# Reading a Helical Binder's Interface with Ribonuclease VapC

W83, a tryptophan on the target, helps form a greasy patch with the target's F19, L38, A42, I47, P79 and L80. Charged residues surround it: R23, R35, E39 and D43 on one side, D69, D72, E81 and E82 on the others. The target is ribonuclease VapC from Methylobacteriaceae, possibly one domain of it. VapC proteins are best known as the toxin halves of bacterial toxin–antitoxin pairs.

Target sequence: MPSDAVPVAGRVFVDTNVFLYARDDRFPEKQAMARHWLEVLADRGLIVVSPQVLGELHAVILRGRLPIDPEDAQQTTLPLEEWSEGATDLALVGDAWSLWEQTRFQWWDCVILGSAIRAGCRFLLSEDYQHGREVEGMTIVNPFRALPESIFANS

The binder is a small helical protein that meets this site mainly through its helices 4 and 5 and the loop between them. In the starting design, the binder's F66 covered the greasy patch, its F69 lay beside F19, and its R67 faced the acidic pair E39 and D43.

Starting binder: MSGEELKEEARRLMLEFLASLPSGDDEARDRLLDFIDRLSDREREAFARVAARDPEFARLFGRVGFRFFLSSNVRSPFSLLREVHREIQRER

The two are predicted to dock like this:
């Protein structure tokens, strides 16, 4: 019977900047907060990304903006590939246009939203939007304004 | 050691590493890294072929790799993980 079920936290789409902060020694407080979020989510199997997130992360590494040797970019990010869901196809482009009409976010942010919604994520972890905003049933969470425990509370 | 024996030793060391994370004990991490660093080229090839055919092990290795992604350690398992992923792609 369902009376003894443990609540299952919804899956969390993680925006590129969270991974960037986790490896960016220039911002030690944000690095520590990003790492803590990622450790908790990874241990619970809750992380979702997309090919766009991986591509953006690779582009930043290859431009030399992190303390990661560009020669090591692919191998350093290999652990994230297992969490990638979906493809950037025409259906996603169409969803992103609908999200742009709803939000007026920048184009690539709408594609991120579409990827997260298509994957069925309950939360989007990102600094870039208003903390607590809901878009199509998904809640945006700023990792620098909330702790991971905030998404595990019973409703 | 055969590829399978290498994979099973790595599994043991990876599980010990993950179990050590709450205590911050670097000895398990260092034992894992020392094992990886001592593999010959032929042993790495044999390991990668067997690891690529074992999805449960590949997931464990990915989990271990992510903990190294989150750190600033100079030593890492990434080159061996890359070899495993290359073998997975060759079978697709």
């Amino acid at each position: 019977m369902p009376s003894d079920a443990v609540p299952v936290a919804g899956r969390v789409f993680v925006d590129t900047n969270v991974f960037l902060y986790a490896r960016d020694d220039r911002f030690p407080e944000k690095q520590a907060m990003a790492r803590h979020w990622l450790e908790v989510l990874a241990d619970r199997g809750l992380i979702v990304v997309s090919p766009q997130v991986l591509g953006e992360l690779h582009a930043v590494i290859l431009r030399g903006r992190l303390p990661i040797d560009p020669e090591d970019a692919q191998q350093t990010t290999l652990p994230l590939e297992e969490w990638s869901e979906g493809a950037t196809d025409l259906a996603l482009v169409g969803d992103a246009w609908s999200l742009w009409e709803q939000t007026r976010f920048q184009w690539w942010d709408c594609v991120i939203l579409g990827s997260a919604i298509r994957a069925g994520c309950r939360f989007l972890l990102s600094e870039d939007y208003q903390h607590g905003r809901e878009v199509e049933g998904m809640t945006i969470v700023n990792p620098f304004r909330a702790l991971p425990e905030s998404i595990f509370a019973n409703s | 050691m055969s590829g399978e024996e290498l994979k099973e030793e790595a599994r043991r060391l990876m599980l010990e590493f993950l179990a050590s994370l709450p205590s911050g004990d670097d000895e398990a991490r260092d034992r894992l890294l020392d094992f990886i660093d001592r593999l010959s080229d032929r042993e790495r090839e044999a390991f990668a072929r067997v690891a690529a055919r074992d999805p449960e092990f590949a997931r464990l290795f990915g989990r271990v790799g992510f903990r190294f992604f989150l750190s600033s350690n100079v030593r890492s398992p990434f080159s061996l993980l890359r070899e495993v992923h290359r073998e997975i792609q060759r079978e697709r």

All structures and binding outcomes described here are computed predictions; none was measured. Each variant was built on the best design so far, called the incumbent, and compared with it.

1. The first variant carried R67Y + L70F, both on the binder's helix 4. R67 formed salt bridges with the target's E39 and D43, while L70 lay against L38 and E39 and made a backbone hydrogen bond to R35. Taken as a pair, the R67Y + L70F variant was predicted to bind the target less tightly than the incumbent, so the starting design stayed in place. The modelled complex was too uncertain for new contacts to be read. Losing a positive charge opposite two acids is a plausible cause, though L70F may have contributed.

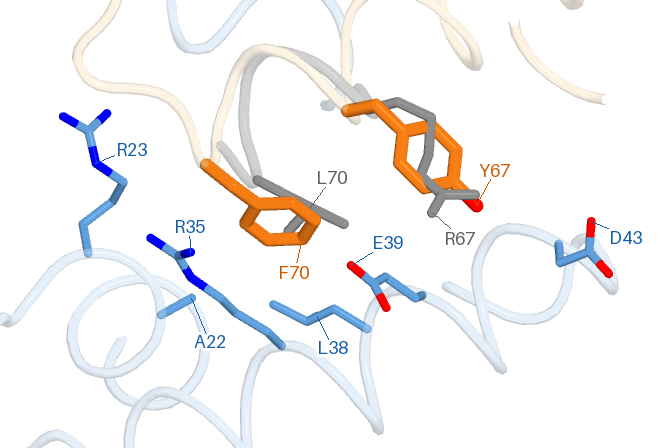
Close-up of R67Y and L70F, with the old side chains in gray, the new ones in orange and the target's A22, R23, R35, L38, E39 and D43 in blue. In every panel, a dashed line is a polar contact in that particular model; only those that persist from model to model count as bonds in the text.

2. The next variant combined F69H + S72Q + R82Y. On helix 4, F69 touched the target's F19, R23, T76 and L80 and made a backbone hydrogen bond to R23. In the following loop, S72 hydrogen-bonded to R35, and on helix 5, R82 lay over Q75 and L78. After F69H + S72Q + R82Y, the binder was predicted to bind much more loosely, and the starting design remained the incumbent. No trustworthy placement emerged for the new side chains. Histidine is more polar than phenylalanine and probably suited the greasy surroundings of F19 and L80 less well, but the three edits cannot be separated.

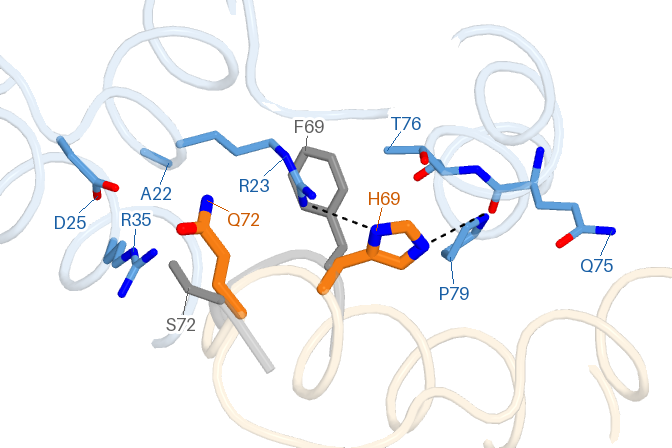
Close-up of F69H and S72Q beside the target's A22, R23, D25, R35, Q75, T76 and P79.

3. This variant carried F66K + F69D + R82M. F66 rested on the target's F19, L38, A42, I47, P79, L80 and W83; F69 and R82 had the contacts described above. Substitution set F66K + F69D + R82M; predicted standing against the incumbent: far below it. The starting design was kept. The new contacts could not be read with confidence. The likely reason is that two charged side chains replaced aromatic rings at a largely nonpolar surface.

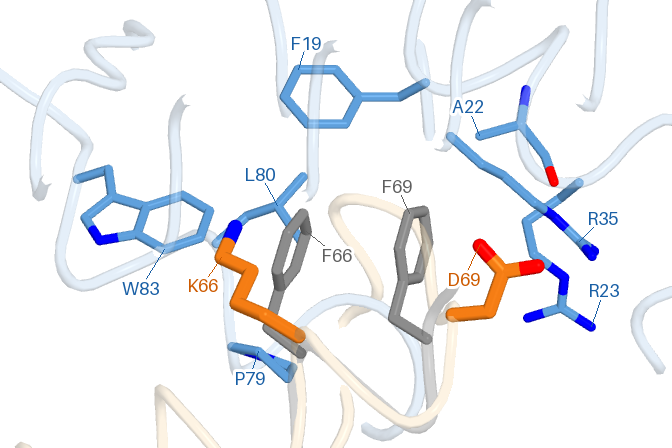
Close-up of F66K and F69D, with the variant laid onto the earlier design's pose, near the target's F19, A22, R23, R35, P79, L80 and W83.

4. The variant here was F66S + S79D. F66 still covered the greasy patch around W83, and S79, on helix 5, only grazed the target's Q75. With F66S + S79D introduced into the binder, binding to the target was predicted to weaken greatly, and the starting design held its place. The model gave no dependable view of either new residue. Serine is small and polar, so it probably left much of the patch uncovered; the share due to S79D is unknown.

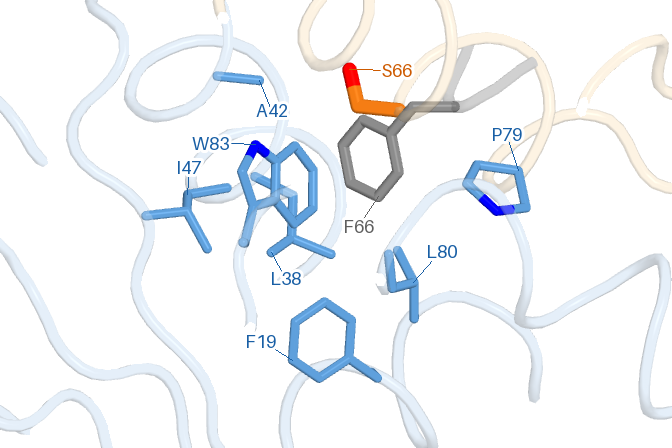
Close-up of F66S at the target's F19, L38, A42, I47, P79, L80 and W83.

5. Two neighbors on helix 4 changed next, as G62Y + R63Y. G62 made only a marginal contact with the target's P79, and R63 an equally slight one with D43. The sequence containing G62Y + R63Y was predicted to bind the target more tightly, and it became the incumbent. Y62 now lay against E82, and Y63 against P2, A42 and D43. The binder's H85 gained a hydrogen bond to E81, while R67 lost its salt bridge with D43 but kept the one with E39. The larger aromatic side chains probably covered more of the target, although the pair was not split.

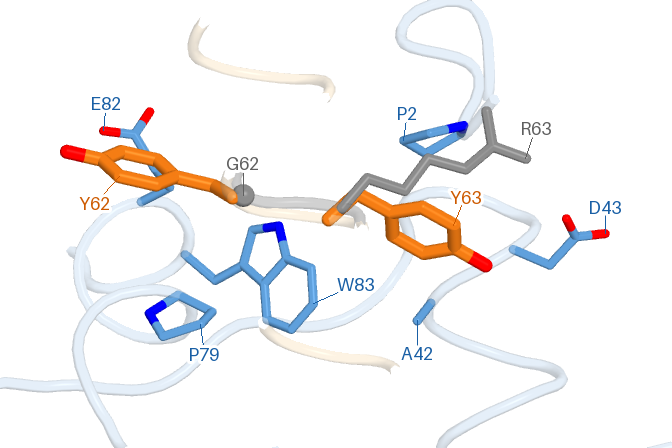
Close-up of G62Y and R63Y with the target's P2, A42, D43, P79, E82 and W83.

6. On this new incumbent, the variant carried L60I + F69L, both on helix 4. L60 brushed the target's M1; F69 touched F19, R23 and T76 and kept its backbone hydrogen bond to R23. Versus the incumbent, the L60I + F69L variant was predicted to be much the weaker binder, and it was set aside. I60 lost its slight contact. L69 kept the backbone bond but touched only L80, even as the binder's S71 and S72 gained hydrogen bonds to R23 and D25. Leucine's smaller, nonaromatic side chain probably replaced the phenylalanine ring poorly.

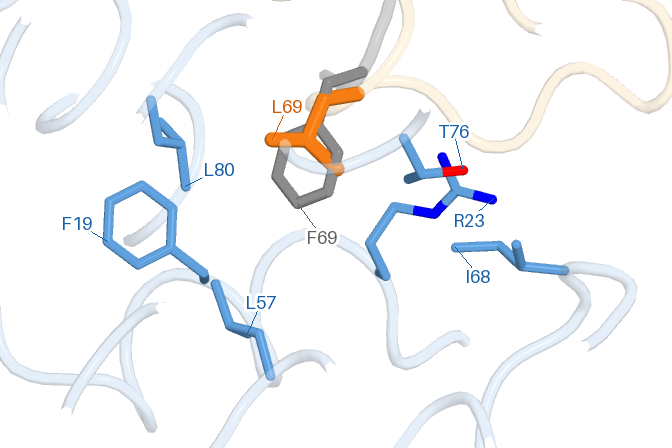
Close-up of F69L near the target's F19, R23, L57, I68, T76 and L80.

7. The variant L15A + L70F paired helix 1 with helix 4. L15 had a faint contact with the target's M1, and L70 lay against L38 and E39, with its backbone bonded to R35. Taken together, the L15A + L70F variant was predicted to bind the target far less tightly than the incumbent, which was retained. A15 touched nothing lasting. F70 kept the backbone bond and reached A22, R35 and L38, but no longer E39. R67 regained its salt bridge with D43, while S72 lost its hydrogen bond to R35. These mixed changes do not explain so large a drop.

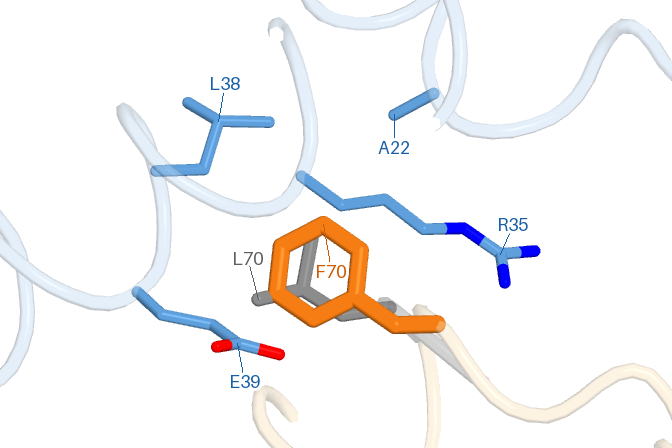
Close-up of L70F with the target's A22, R35, L38 and E39.

8. Three contact residues were edited here, as F69L + L70K + F78A. F69 and L70 held the contacts just described, and F78, on helix 5, covered the target's Q75 and T76. After F69L + L70K + F78A, the binder was predicted to bind far more loosely, and the incumbent did not change. The new arrangement was not resolved reliably. The set removed two aromatic rings and put a charge in place of a nonpolar side chain, so lost nonpolar contact is the likely reason.

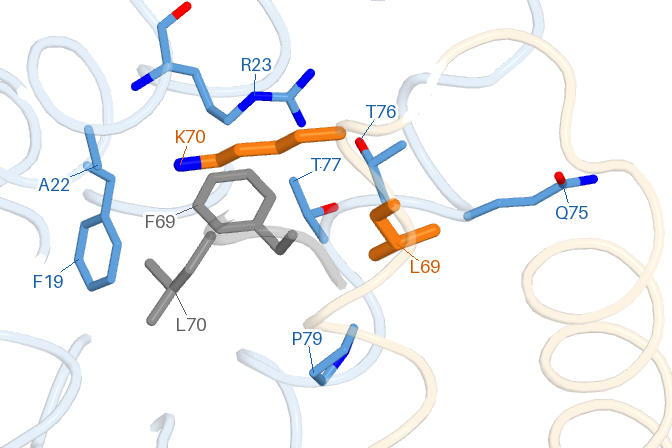
Close-up of F69L and L70K, with the variant laid onto the earlier design's pose, near the target's F19, A22, R23, Q75, T76, T77 and P79.

9. The next variant was E27A + V74P + R82A. E27, on helix 2, and V74, in the loop before helix 5, had no lasting contact with the target; R82 lay over Q75 and L78. Substitution set E27A + V74P + R82A; predicted standing against the incumbent: above it. It became the new incumbent. A27 and P74 still touched nothing, and A82 only skimmed Q75 and L78. F66 lost its contact with I47, and H85 its hydrogen bond to E81. The contacts therefore do not explain the gain.

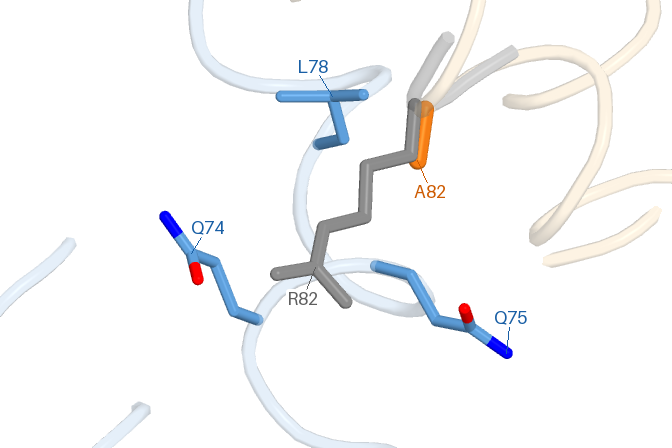
Close-up of R82A with the target's Q74, Q75 and L78.

10. This variant carried S71Y + P77Y. S71, at the end of helix 4, made a slight contact with the target's R35, while P77, on helix 5, made none that lasted. With S71Y + P77Y introduced into the binder, binding to the target was predicted to improve, and the variant became the incumbent. Y71 lay against R35 and hydrogen-bonded to E39; Y77 still had no lasting contact. Y62 gained L78, Y63 regained D43 and F66 regained F19, though F69 no longer packed against R23. Y71's larger, hydrogen-bonding side chain is a likely contributor, but P77Y was not tested apart.

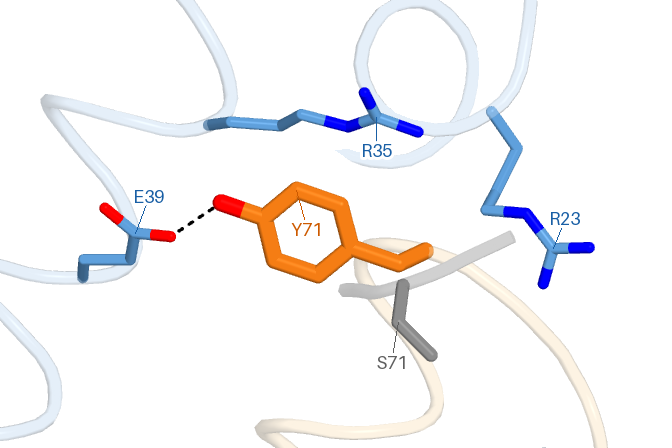
Close-up of S71Y with the target's R23, R35 and E39.

11. The variant Y63F + F69L followed, again on helix 4. Y63 touched the target's A42 and D43; F69 touched F19 and T76 and kept its backbone bond to R23. The sequence containing Y63F + F69L was predicted to bind the target much more loosely, leaving the incumbent unchanged. Neither new side chain could be placed with confidence. The smaller, nonaromatic leucine at position 69 is a plausible cause, but Y63F's share is unknown.

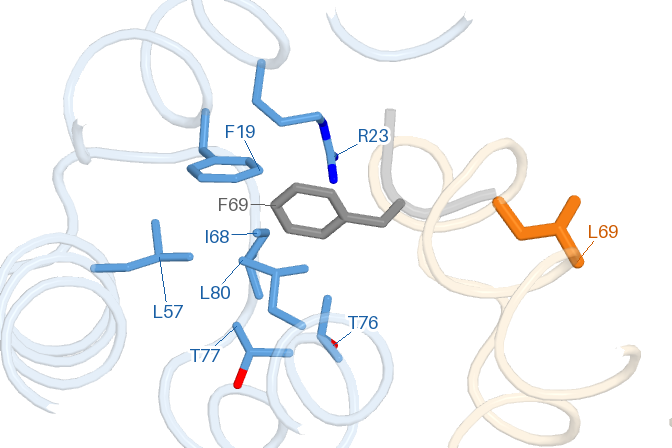
Close-up of F69L, with the variant laid onto the earlier design's pose, near the target's F19, R23, L57, I68, T76, T77 and L80.

12. Helix 4 was edited at three places, as R59H + Y62F + Y71P. R59 came just within reach of the target's M1, Y62 lay against L78 and E82, and Y71 lay against R35 with a hydrogen bond to E39. Versus the incumbent, the R59H + Y62F + Y71P variant was predicted to be by far the weaker binder, and it was not adopted. Its contacts could not be read reliably. Proline cannot supply tyrosine's side-chain hydrogen bond and often disturbs helices, so Y71P is a plausible, though unisolated, cause.

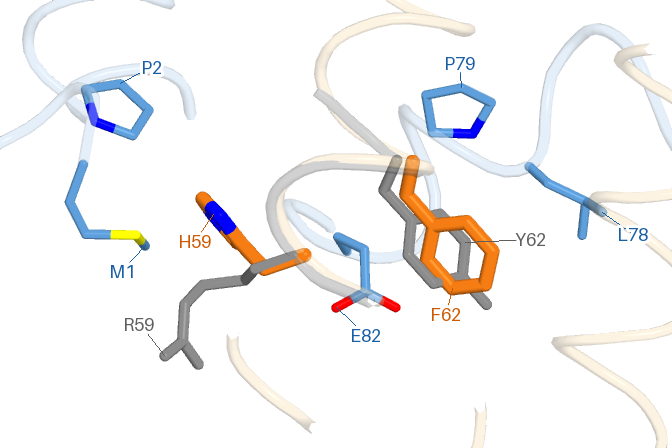
Close-up of R59H and Y62F, with the variant laid onto the earlier design's pose, near the target's M1, P2, L78, P79 and E82.

13. The variant F66W + H85R joined helices 4 and 5. F66 covered the target's F19, L38, A42, I47, P79, L80 and W83, and H85 touched L78. Taken as a pair, the F66W + H85R variant was predicted to bind the target less tightly than the incumbent, which remained. W66 lost I47 and P79. R85 kept L78 and gained a salt bridge with E81, but elsewhere Y63 lost D43, F69 lost F19, and S72 lost a backbone hydrogen bond to R23. The bulkier tryptophan probably fitted the patch less well than phenylalanine.

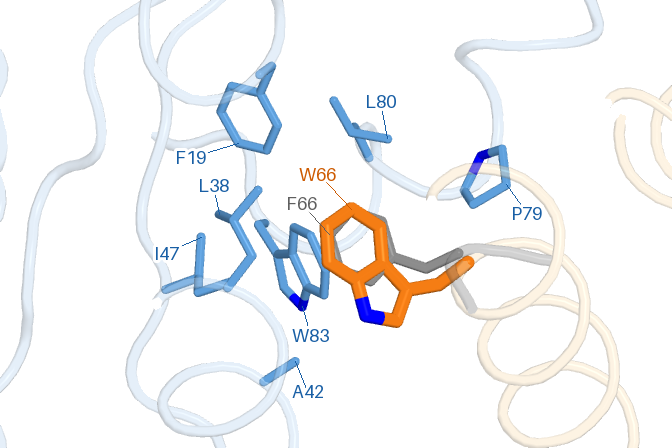
Close-up of F66W with the target's F19, L38, A42, I47, P79, L80 and W83.

14. Next came F69Y + L81Y. F69 had the same contacts as in trial 11, and L81, on helix 5, lay against the target's L78 and P79. After F69Y + L81Y, the binder was predicted to bind far more loosely, and the incumbent stood. Y69 kept its backbone bond to R23, touched R23 and T76, and its side chain hydrogen-bonded to F19's backbone, but it no longer packed against F19. Y81 kept both of its contacts. Y62 lost L78, Y63 lost D43 and F66 lost I47. The added polar hydroxyl at position 69 may have suited this spot poorly.

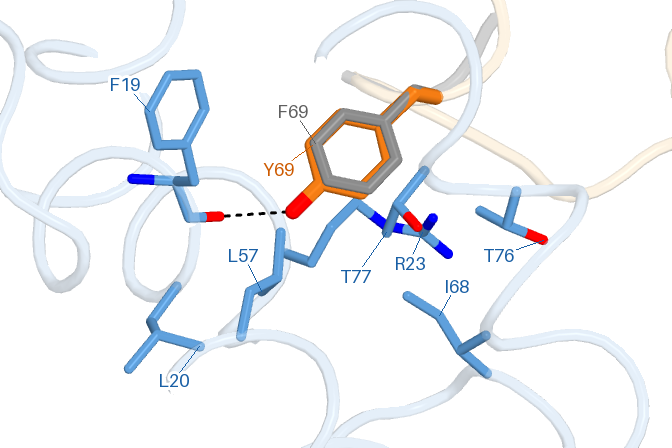
Close-up of F69Y with the target's F19, L20, R23, L57, I68, T76 and T77.

15. The variant Y63R + Y77L was then tried. Y63 touched the target's A42 and D43; Y77 had no lasting contact. Substitution set Y63R + Y77L; predicted standing against the incumbent: about level. The incumbent was kept. R63 exchanged its packing for a salt bridge with D43, and L77 remained without contact. R67 also regained a salt bridge with D43 and N73 touched T76, whereas F69 lost F19 and L81 lost L78. Attraction between opposite charges probably offset the lost packing.

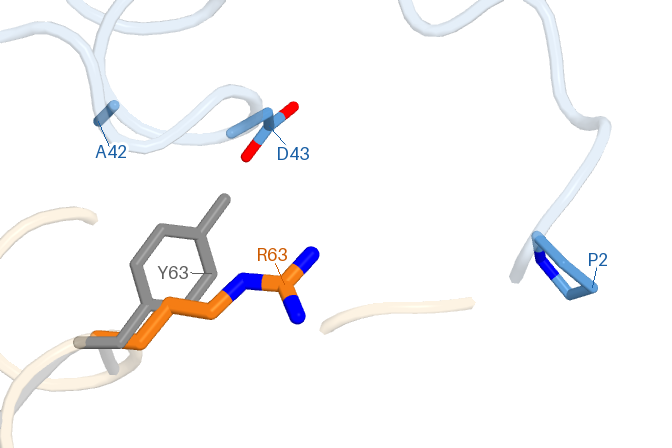
Close-up of Y63R with the target's P2, A42 and D43.

16. This variant was Y62F + N73D. Y62 lay against the target's L78 and E82, and N73, in the loop after helix 4, against I68. With Y62F + N73D introduced into the binder, binding to the target was predicted to stay about the same, and the incumbent was not replaced. F62 kept both contacts, which suggests that the hydroxyl mattered little. D73 came close to D72, a like charge, and F66 lost P79; the contacts do not show why neither change had a visible cost.

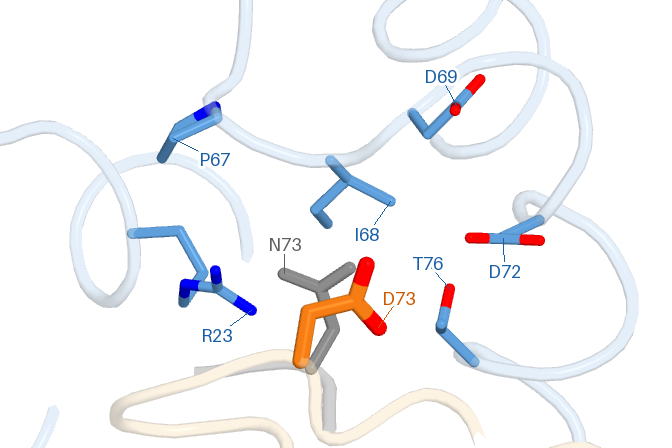
Close-up of N73D with the target's R23, P67, I68, D69, D72 and T76.

The best design overall was therefore the S71Y + P77Y variant of trial 10, which also carried G62Y + R63Y and E27A + V74P + R82A. It was predicted to bind far more tightly than the starting design.

Final binder: MSGEELKEEARRLMLEFLASLPSGDDAARDRLLDFIDRLSDREREAFARVAARDPEFARLFYYVGFRFFLYSNPRSYFSLLAEVHREIQRER

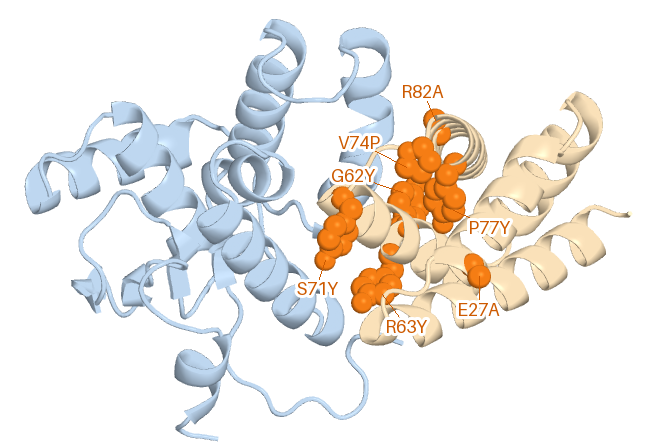
The whole final complex, with the target in pale blue, the binder in pale orange and the side chains that differ from the start shown as orange spheres.

What this target wants, as far as the predictions show, is an aromatic, nonpolar core with a rim that answers its charges. At the binder's position 66, they favor phenylalanine over the patch around W83: the sets with lysine or serine there fell far behind, and the one with tryptophan fell less far. At position 69 they again favor phenylalanine, since every set with histidine, aspartate, leucine or tyrosine did much worse. L70 is best left as leucine, and F78 is best kept aromatic, though the latter rests on a single triple edit. All of these changes came in company, so the blame is shared.

Around that core, the predictions favor keeping R67 opposite E39, and large side chains at 62, 63 and 71. Position 62 appears to accept tyrosine or phenylalanine, and position 63 tyrosine or arginine, which can pair with D43. Tyrosine at 71 can meet both R35 and E39; proline there is best avoided. R75, which forms salt bridges with D69 and D72 in the final model, was never varied, so its importance remains untested. Position 82 gives no clear rule: alanine appeared in a better set, tyrosine and methionine in much worse ones, always alongside other edits. Above all, the predictions advise against placing charged or small polar side chains against the greasy patch.